Mutating a nanobody against a Deinococcus DNA-binding protein

The target is a DNA-binding protein from Deinococcus, or possibly one domain of it. Its binding site is a mostly helical surface, rich in charged side chains.

Target sequence: MIKDDMAIHAGVPEKAIKAALKQFDLEADLSGVTWDLARSRPGRPTKVYFEAEEMAQIQDAKKKLEQLLNDSGFDLYP

Starting nanobody: QVQLQESGGGLVQAGGSLRLSCAGSGRMSIILVMAWFRQAPGKEREFVSSIVTDGGRTVYRDSVKGRFTIARDNAANAVYLQMNSLKPEDTAVYYCAALDSEDAEVYWGQGTQVTVSS

The two are predicted to dock like this:
Amino acid sequence: MIKDDMAIHAGVPEKAIKAALKQFDLEADLSGVTWDLARSRPGRPTKVYFEAEEMAQIQDAKKKLEQLLNDSGFDLYP
Amino acid sequence: QVQLQESGGGLVQAGGSLRLSCAGSGRMSIILVMAWFRQAPGKEREFVSSIVTDGGRTVYRDSVKGRFTIARDNAANAVYLQMNSLKPEDTAVYYCAALDSEDAEVYWGQGTQVTVSS
């Protein structure tokens, strides 16, 4: 299993990130990717951890999470 | 705070069609996604299809693309799964699910049995 992470800037609410991750779980059921959402502190980036058999699966998961957050109106790269 | 009730399951011959319905009640205004899952005997529950309540974006598992169609009725707080060209491997209990936008909770219905005979 390979592990990786991404940080999402503090302007994106943790609740929105969790909802997007849960939507990812529902829609990418066969992705082979699991995630863990680190508890964030106010004003700090939220860290999302990924684990999968191959890095390509994690890269696809990161891309999907970015898409879901963008669809919800959040700019991840202001 | 959300209740889901599936209906429309039954016995159908291979190649046939069936339409599942999922009626939602309670705080449906906070629901972000509605989805269908299925579970065959001895297997884990698996994703079938989903629809975003705002904008209507749909997703399908590869094995059902072109055969199944998910659709939403905003006025009725309902989602439908039209299943065409059914195969014996589609035999399963089909579950409706809803994801809320507030607490990221997933709500599940009780399931409806679909049996596809050869």

Residues are numbered sequentially along each chain, without an antibody numbering scheme. Every structure and outcome here is computed, and none comes from measurement.

The site includes target Lys15, Lys18, Ala19, Lys22, Gln23, Leu26 and Glu27, a loop carrying Asp29, and another helical stretch from Lys64 to Ser72. At the start, the binder's CDR3 loop lays Leu99, Ala104 and Val106 along the target between Lys18 and Leu26. Val33 in CDR1 meets target Gln23, while Ser50 and Val59 in CDR2 meet target Glu27. From the binder's framework, Phe37 and Phe47 rest against target Leu26, and Phe47 also reaches target Glu27 and Asp29. Each step mutates the best binder so far, called the template.

In the first step, predicted binding after mutating Glu102 to Gln is on par with that of the template. This CDR3 residue only grazes target Lys15 in either form, which suggests that its negative charge contributes little. The template keeps Glu102.

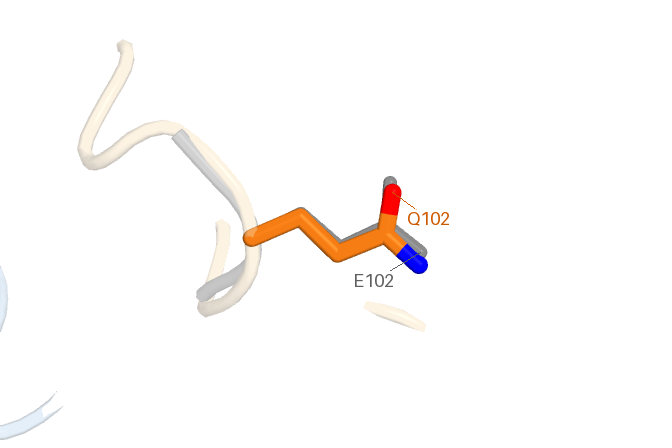
Glu102 to Gln, with the old side chain gray and the new one orange; target residues, blue in close-ups, are too distant to be drawn here. Dashes in these pictures mark polar contacts in a single prediction; the text follows the consensus of the predictions, so the two can differ.

Put simply, Arg57 to Lys is predicted to make the binder stick more tightly. In CDR2, the arginine sits near target Lys64, another positive charge. The lysine instead forms a salt bridge with target Asp71, apparently trading repulsion for attraction. Although binder Ala104 loses contact with target Ala19, Lys57 enters the template.

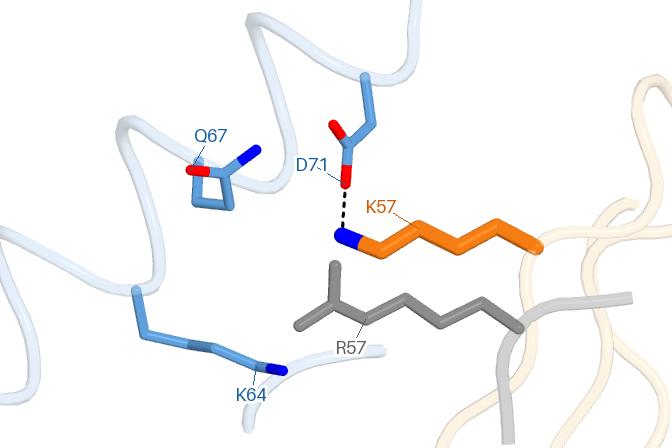
Arg57 to Lys, with target Lys64, Gln67 and Asp71.

Given Leu32 to Phe, the variant is expected to fall far short of the template. This CDR1 leucine only brushes target Ala19 and Gln23, yet the variant cannot be placed reliably on the target. The ring may be too bulky, but such light contacts do not explain the loss. Leu32 stays.

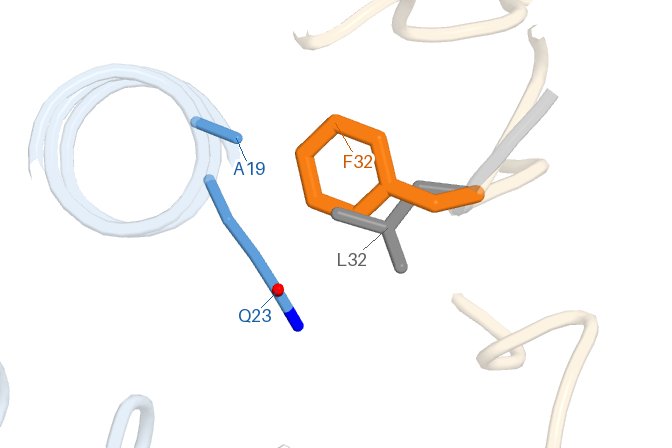
Leu32 to Phe, overlaid on the template's pose, with target Ala19 and Gln23.

For Val33 to Ser, the prediction is a large impairment. The CDR1 valine rests against target Gln23, whereas the serine variant has no dependable binding arrangement. A smaller, polar side chain probably cannot supply the same close fit, and Val33 is kept.

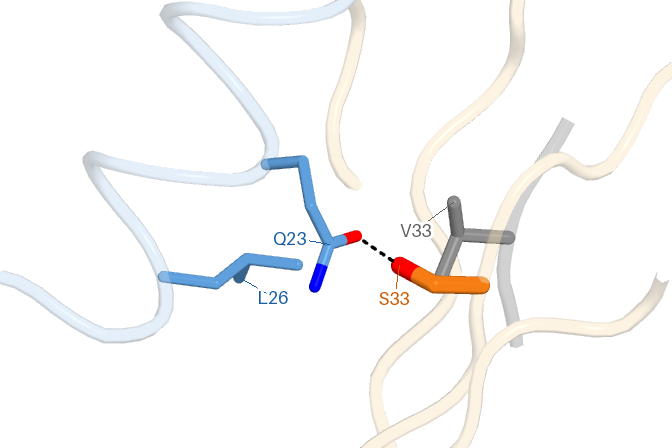
Val33 to Ser, with target Gln23 and Leu26.

Together, Asp103 to Glu and Val106 to Thr greatly weaken predicted binding. In the template's CDR3, Asp103 hardly reaches target Lys18, while Val106 lies against target Leu26. The variant's contacts are uncertain. Threonine's hydroxyl may suit that hydrophobic spot poorly, but this step cannot separate the mutations, and neither is retained.

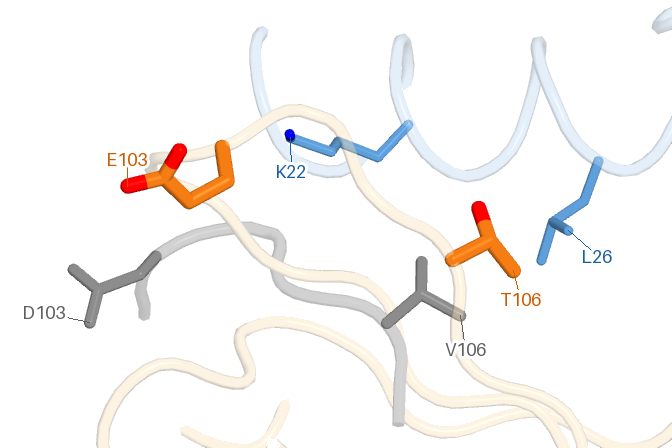
Val106 to Thr and Asp103 to Glu, with target Lys22 and Leu26.

With Ala104 to Lys, the binder is expected to bind far less avidly than the template. The CDR3 alanine nestles against target Lys18 and Lys22, so a lysine would bring positive charge to an already positive patch. Repulsion could explain why no convincing complex emerges. The template is unchanged.

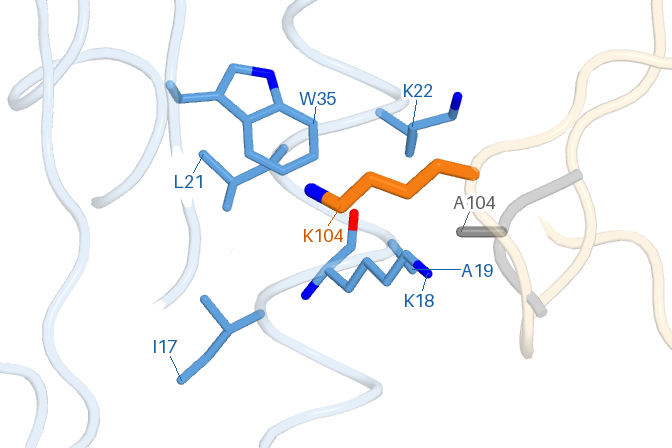
Ala104 to Lys, overlaid on the template's pose, with target residues including Lys18, Ala19 and Lys22.

After Gly55 to Asn and Ala104 to Leu, predicted binding is better than that of the template. In CDR2, Gly55 has no steady contact, while Asn55 just reaches target Asp71. At position 104, contact shifts from target Lys18 and Lys22 to Lys18 and Ala19. Lysine has a long hydrocarbon stem beneath its charged tip, which may make this patch a good partner for leucine. The gain cannot be assigned to either mutation alone, and both join the template.

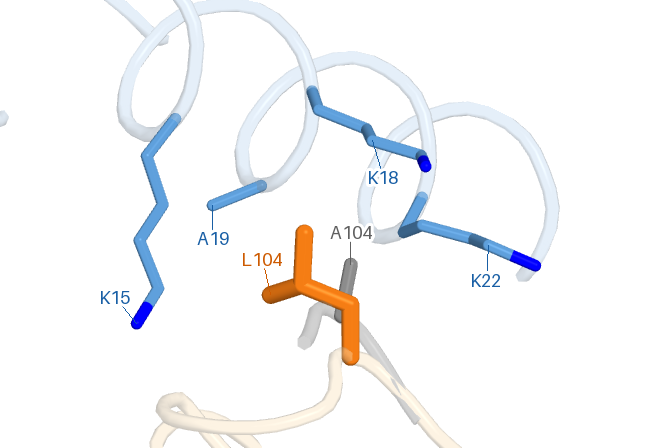
Ala104 to Leu, with target Lys15, Lys18, Ala19 and Lys22.

Ser50 to Gly makes the modelled binder stick much less tightly. The CDR2 serine fits against target Glu27 and hydrogen-bonds to it, while the glycine variant has no clear placement. Glycine removes the side chain and loosens the backbone, and either effect could matter. Ser50 remains.

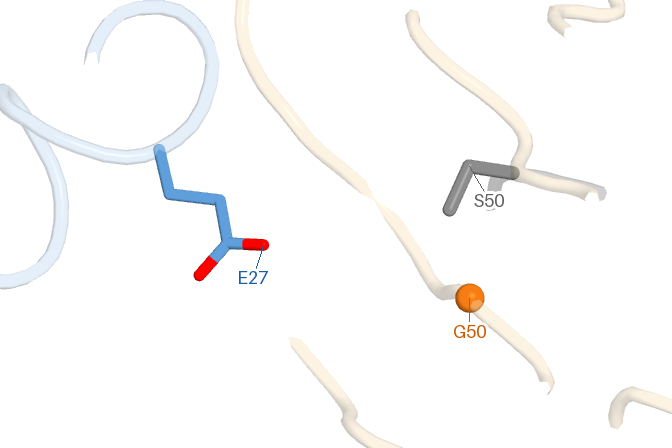
Ser50 to Gly, with target Glu27.

Given Ser50 to Gly along with Leu104 to Phe, the variant is expected to bind far below the template's level. Ser50 holds target Glu27 and Leu104 covers target Lys18 and Ala19, but their replacements cannot be positioned with confidence. Since Gly50 alone is already very costly, this step says little about phenylalanine. Both mutations are dropped.

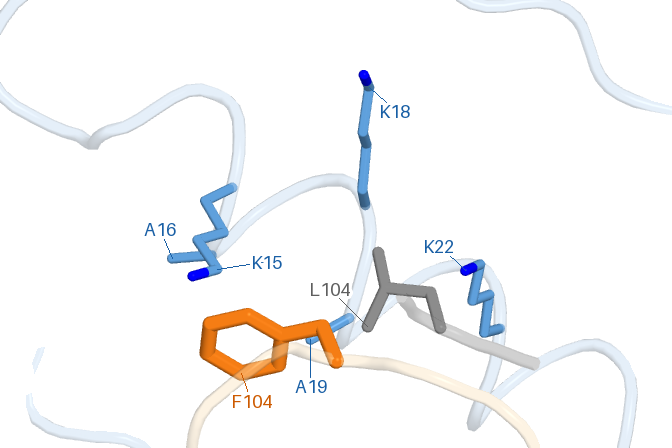
Leu104 to Phe, with target residues including Lys15, Lys18, Ala19 and Lys22.

For Val52 to Gln, the prediction is an improvement. The CDR2 valine makes only glancing contact with target Gln23. Glutamine is longer, with an amide that can both donate and accept hydrogen bonds, and it bonds to target Gln23 and Ser72. Binder Asn55 also gains a hydrogen bond to the backbone of target Asp71. This network spans both helical stretches and plausibly explains the gain. Gln52 is carried forward.

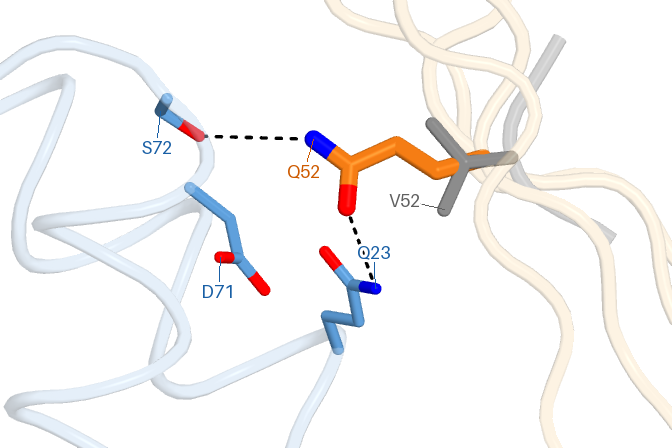
Val52 to Gln, with target Gln23, Asp71 and Ser72.

Lys57 to Arg weakens predicted binding. The lysine lies against target Asp71 and forms a salt bridge with it. Arginine bridges to both target Glu27 and Asp71, but sits near the like charge of target Lys64. Although binder Val33 gains contact with target Leu26, Gln52 loses its bond to target Ser72, and Asn55 its bond to target Asp71. The extra salt bridge apparently does not cover these costs, so Lys57 stays.

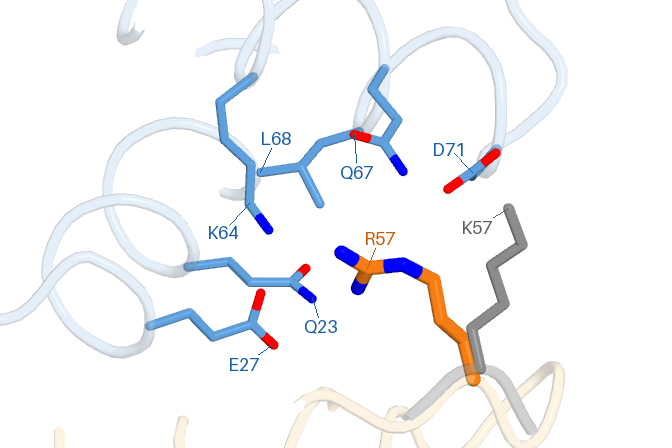
Lys57 to Arg, with target residues including Glu27, Lys64 and Asp71.

The binder with Leu32 to Met and Gln52 to Asp is expected to bind much less avidly than the template. Leu32 skims target Ala19 and Gln52 bonds to target Gln23 and Ser72; the variant yields no trustworthy contacts. Aspartate is shorter and lacks glutamine's donor group, though the methionine may also contribute. Neither is kept.

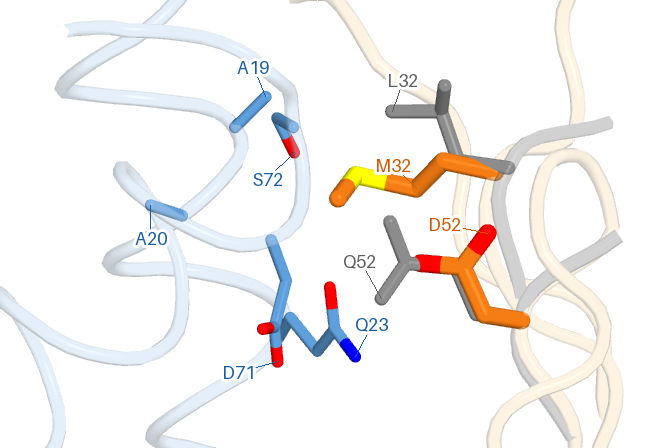
Gln52 to Asp and Leu32 to Met, overlaid on the template's pose, with target residues including Ala19, Gln23 and Ser72.

After Gln52 to Ser and Leu104 to Asp, computed binding is far worse than that of the template. The binder's position becomes uncertain. Serine is probably too short to span target Gln23 and Ser72, and aspartate gives up leucine's nonpolar surface against target Lys15, Lys18 and Ala19. Either could be responsible, and the template stands.

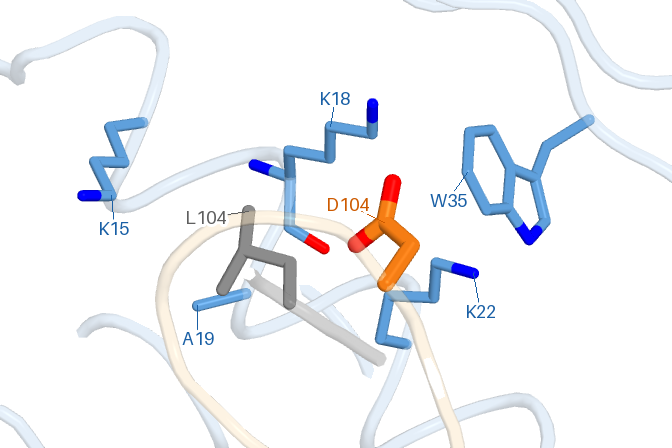
Leu104 to Asp, overlaid on the template's pose, with target residues including Lys15, Lys18 and Ala19.

In short, Asn55 to Leu is predicted to make the binder stick less tightly. Asparagine hydrogen-bonds to the backbone of target Asp71, whereas nonpolar leucine finds no lasting contact. Binder Gln52 also loses its bonds to target Gln23 and Ser72, suggesting that these CDR2 residues support each other. Asn55 is retained.

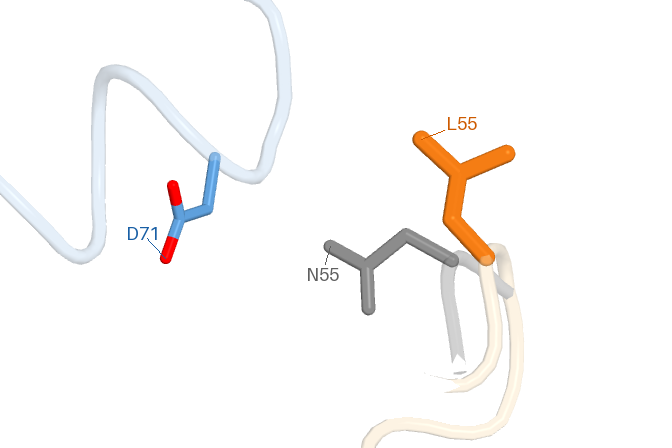
Asn55 to Leu, with target Asp71.

Given Leu32 to Ser and Ser50 to Lys, the variant is expected to fall far behind the template. The original residues lightly touch target Ala19 and hydrogen-bond to target Glu27, respectively; the new ones give no reliable complex. Lysine complements glutamate in charge but may not fit in a serine's space, though its effect is not isolated here. Neither mutation is adopted.

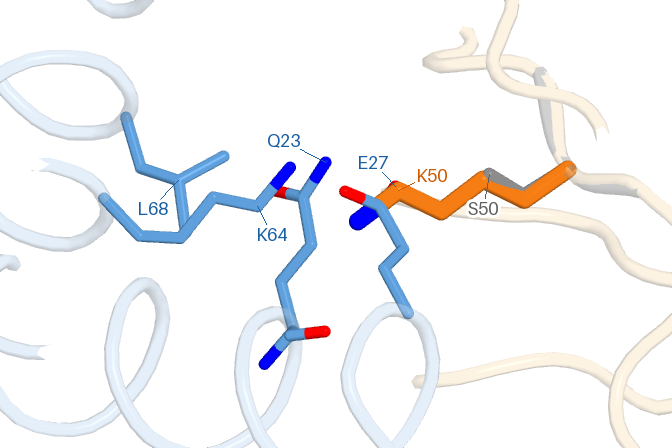
Ser50 to Lys, overlaid on the template's pose, with target Gln23, Glu27, Lys64 and Leu68.

For Leu104 to Glu, the computed outcome is a severe impairment. Leucine sits against target Lys15, Lys18 and Ala19, while the glutamate variant has no well-defined fit. An acid might seem a natural partner for lysines, but nonpolar contact appears to matter more here. Leu104 stays.

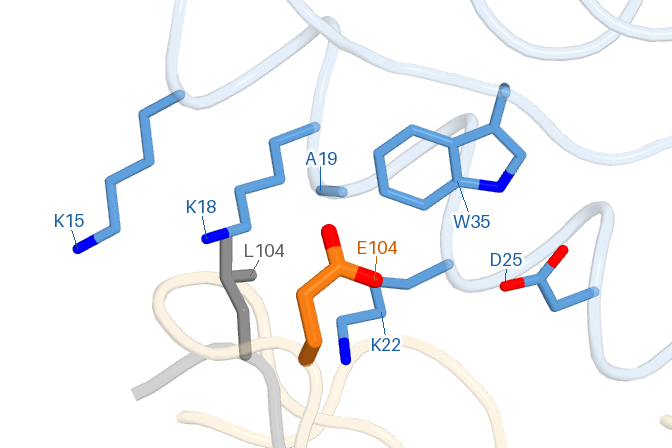
Leu104 to Glu, overlaid on the template's pose, with target residues including Lys15, Lys18, Ala19 and Lys22.

Asn55 to Glu sharply weakens predicted binding. The hydrogen bond to the backbone of target Asp71 gives way to a faint contact, and binder Gln52 loses its bond to target Ser72. Glutamate lacks the amide's donor group and is probably repelled by the aspartate as well. The template keeps Asn55.

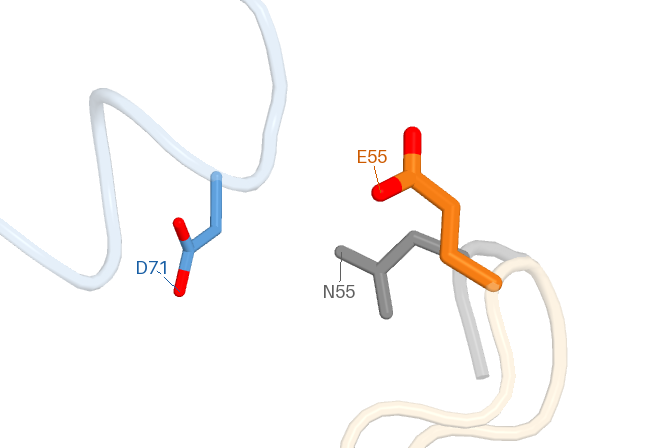
Asn55 to Glu, with target Asp71.

With Glu102 to Ile and Leu104 to Ile, the binder is expected to bind far less avidly than the template. Position 102 keeps a backbone hydrogen bond with target Lys15. Position 104 still meets target Lys18 and Ala19 but exchanges Lys15 for Lys22, and binder Gln52 loses its bond to target Gln23. These modest shifts do not fully explain so large a loss, and neither mutation is kept.

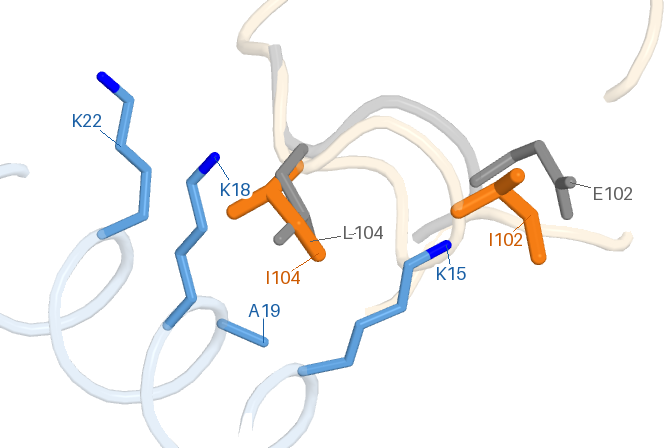
Leu104 to Ile and Glu102 to Ile, with target Lys15, Lys18, Ala19 and Lys22.

Predicted binding after Gln52 to Tyr is far worse than that of the template. Glutamine links target Gln23 and Ser72, whereas the tyrosine variant cannot be confidently seated. A large, rigid ring probably cannot reproduce the amide's bonding geometry. Gln52 remains.

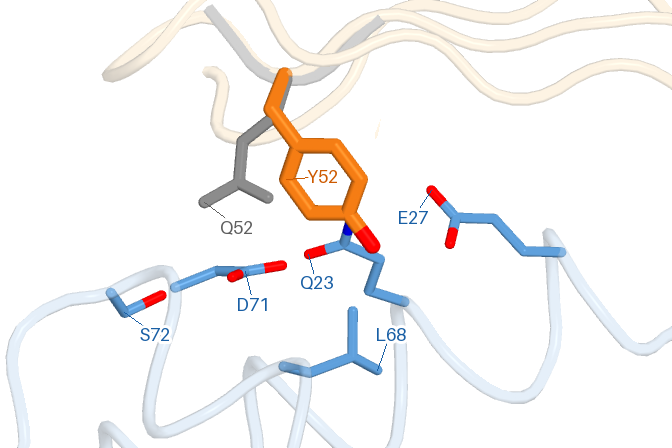
Gln52 to Tyr, overlaid on the template's pose, with target residues including Gln23, Asp71 and Ser72.

The best design overall carries Val52 to Gln, Gly55 to Asn, Arg57 to Lys and Ala104 to Leu. It is predicted to bind far better than the starting nanobody, and its interface is modelled with moderate confidence.

Final nanobody: QVQLQESGGGLVQAGGSLRLSCAGSGRMSIILVMAWFRQAPGKEREFVSSIQTDNGKTVYRDSVKGRFTIARDNAANAVYLQMNSLKPEDTAVYYCAALDSEDLEVYWGQGTQVTVSS

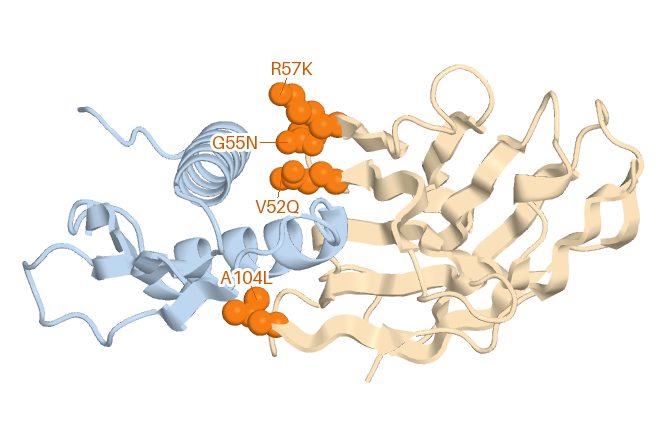
The final complex, with the target pale blue, the binder pale orange and the side chains that differ from the start as orange spheres.

Against this target, the predictions favor a polar CDR2 with closely matched side chains. That means a small hydroxyl at binder position 50 for target Glu27, glutamine at 52 for target Gln23 and Ser72, asparagine at 55 for the backbone of target Asp71, and lysine at 57 for that aspartate's charge.

Elsewhere they favor nonpolar contact, with binder Val33 against target Gln23 and binder Leu104 against target Lys15, Lys18 and Ala19, although the leucine's gain is seen only together with Asn55. Binder Phe37 and Val106 cover target Leu26, Phe47 and Val59 meet target Glu27, and Leu99 meets target Lys22 and Gln23, but none of these is tested alone.

The predictions argue against charge of either sign at binder position 104, phenylalanine at 32, serine at 33, glycine at 50, tyrosine at 52, leucine or glutamate at 55, and arginine at 57. Even on this highly charged surface, they favor close fit and an intact hydrogen-bond network over simply adding opposite charges.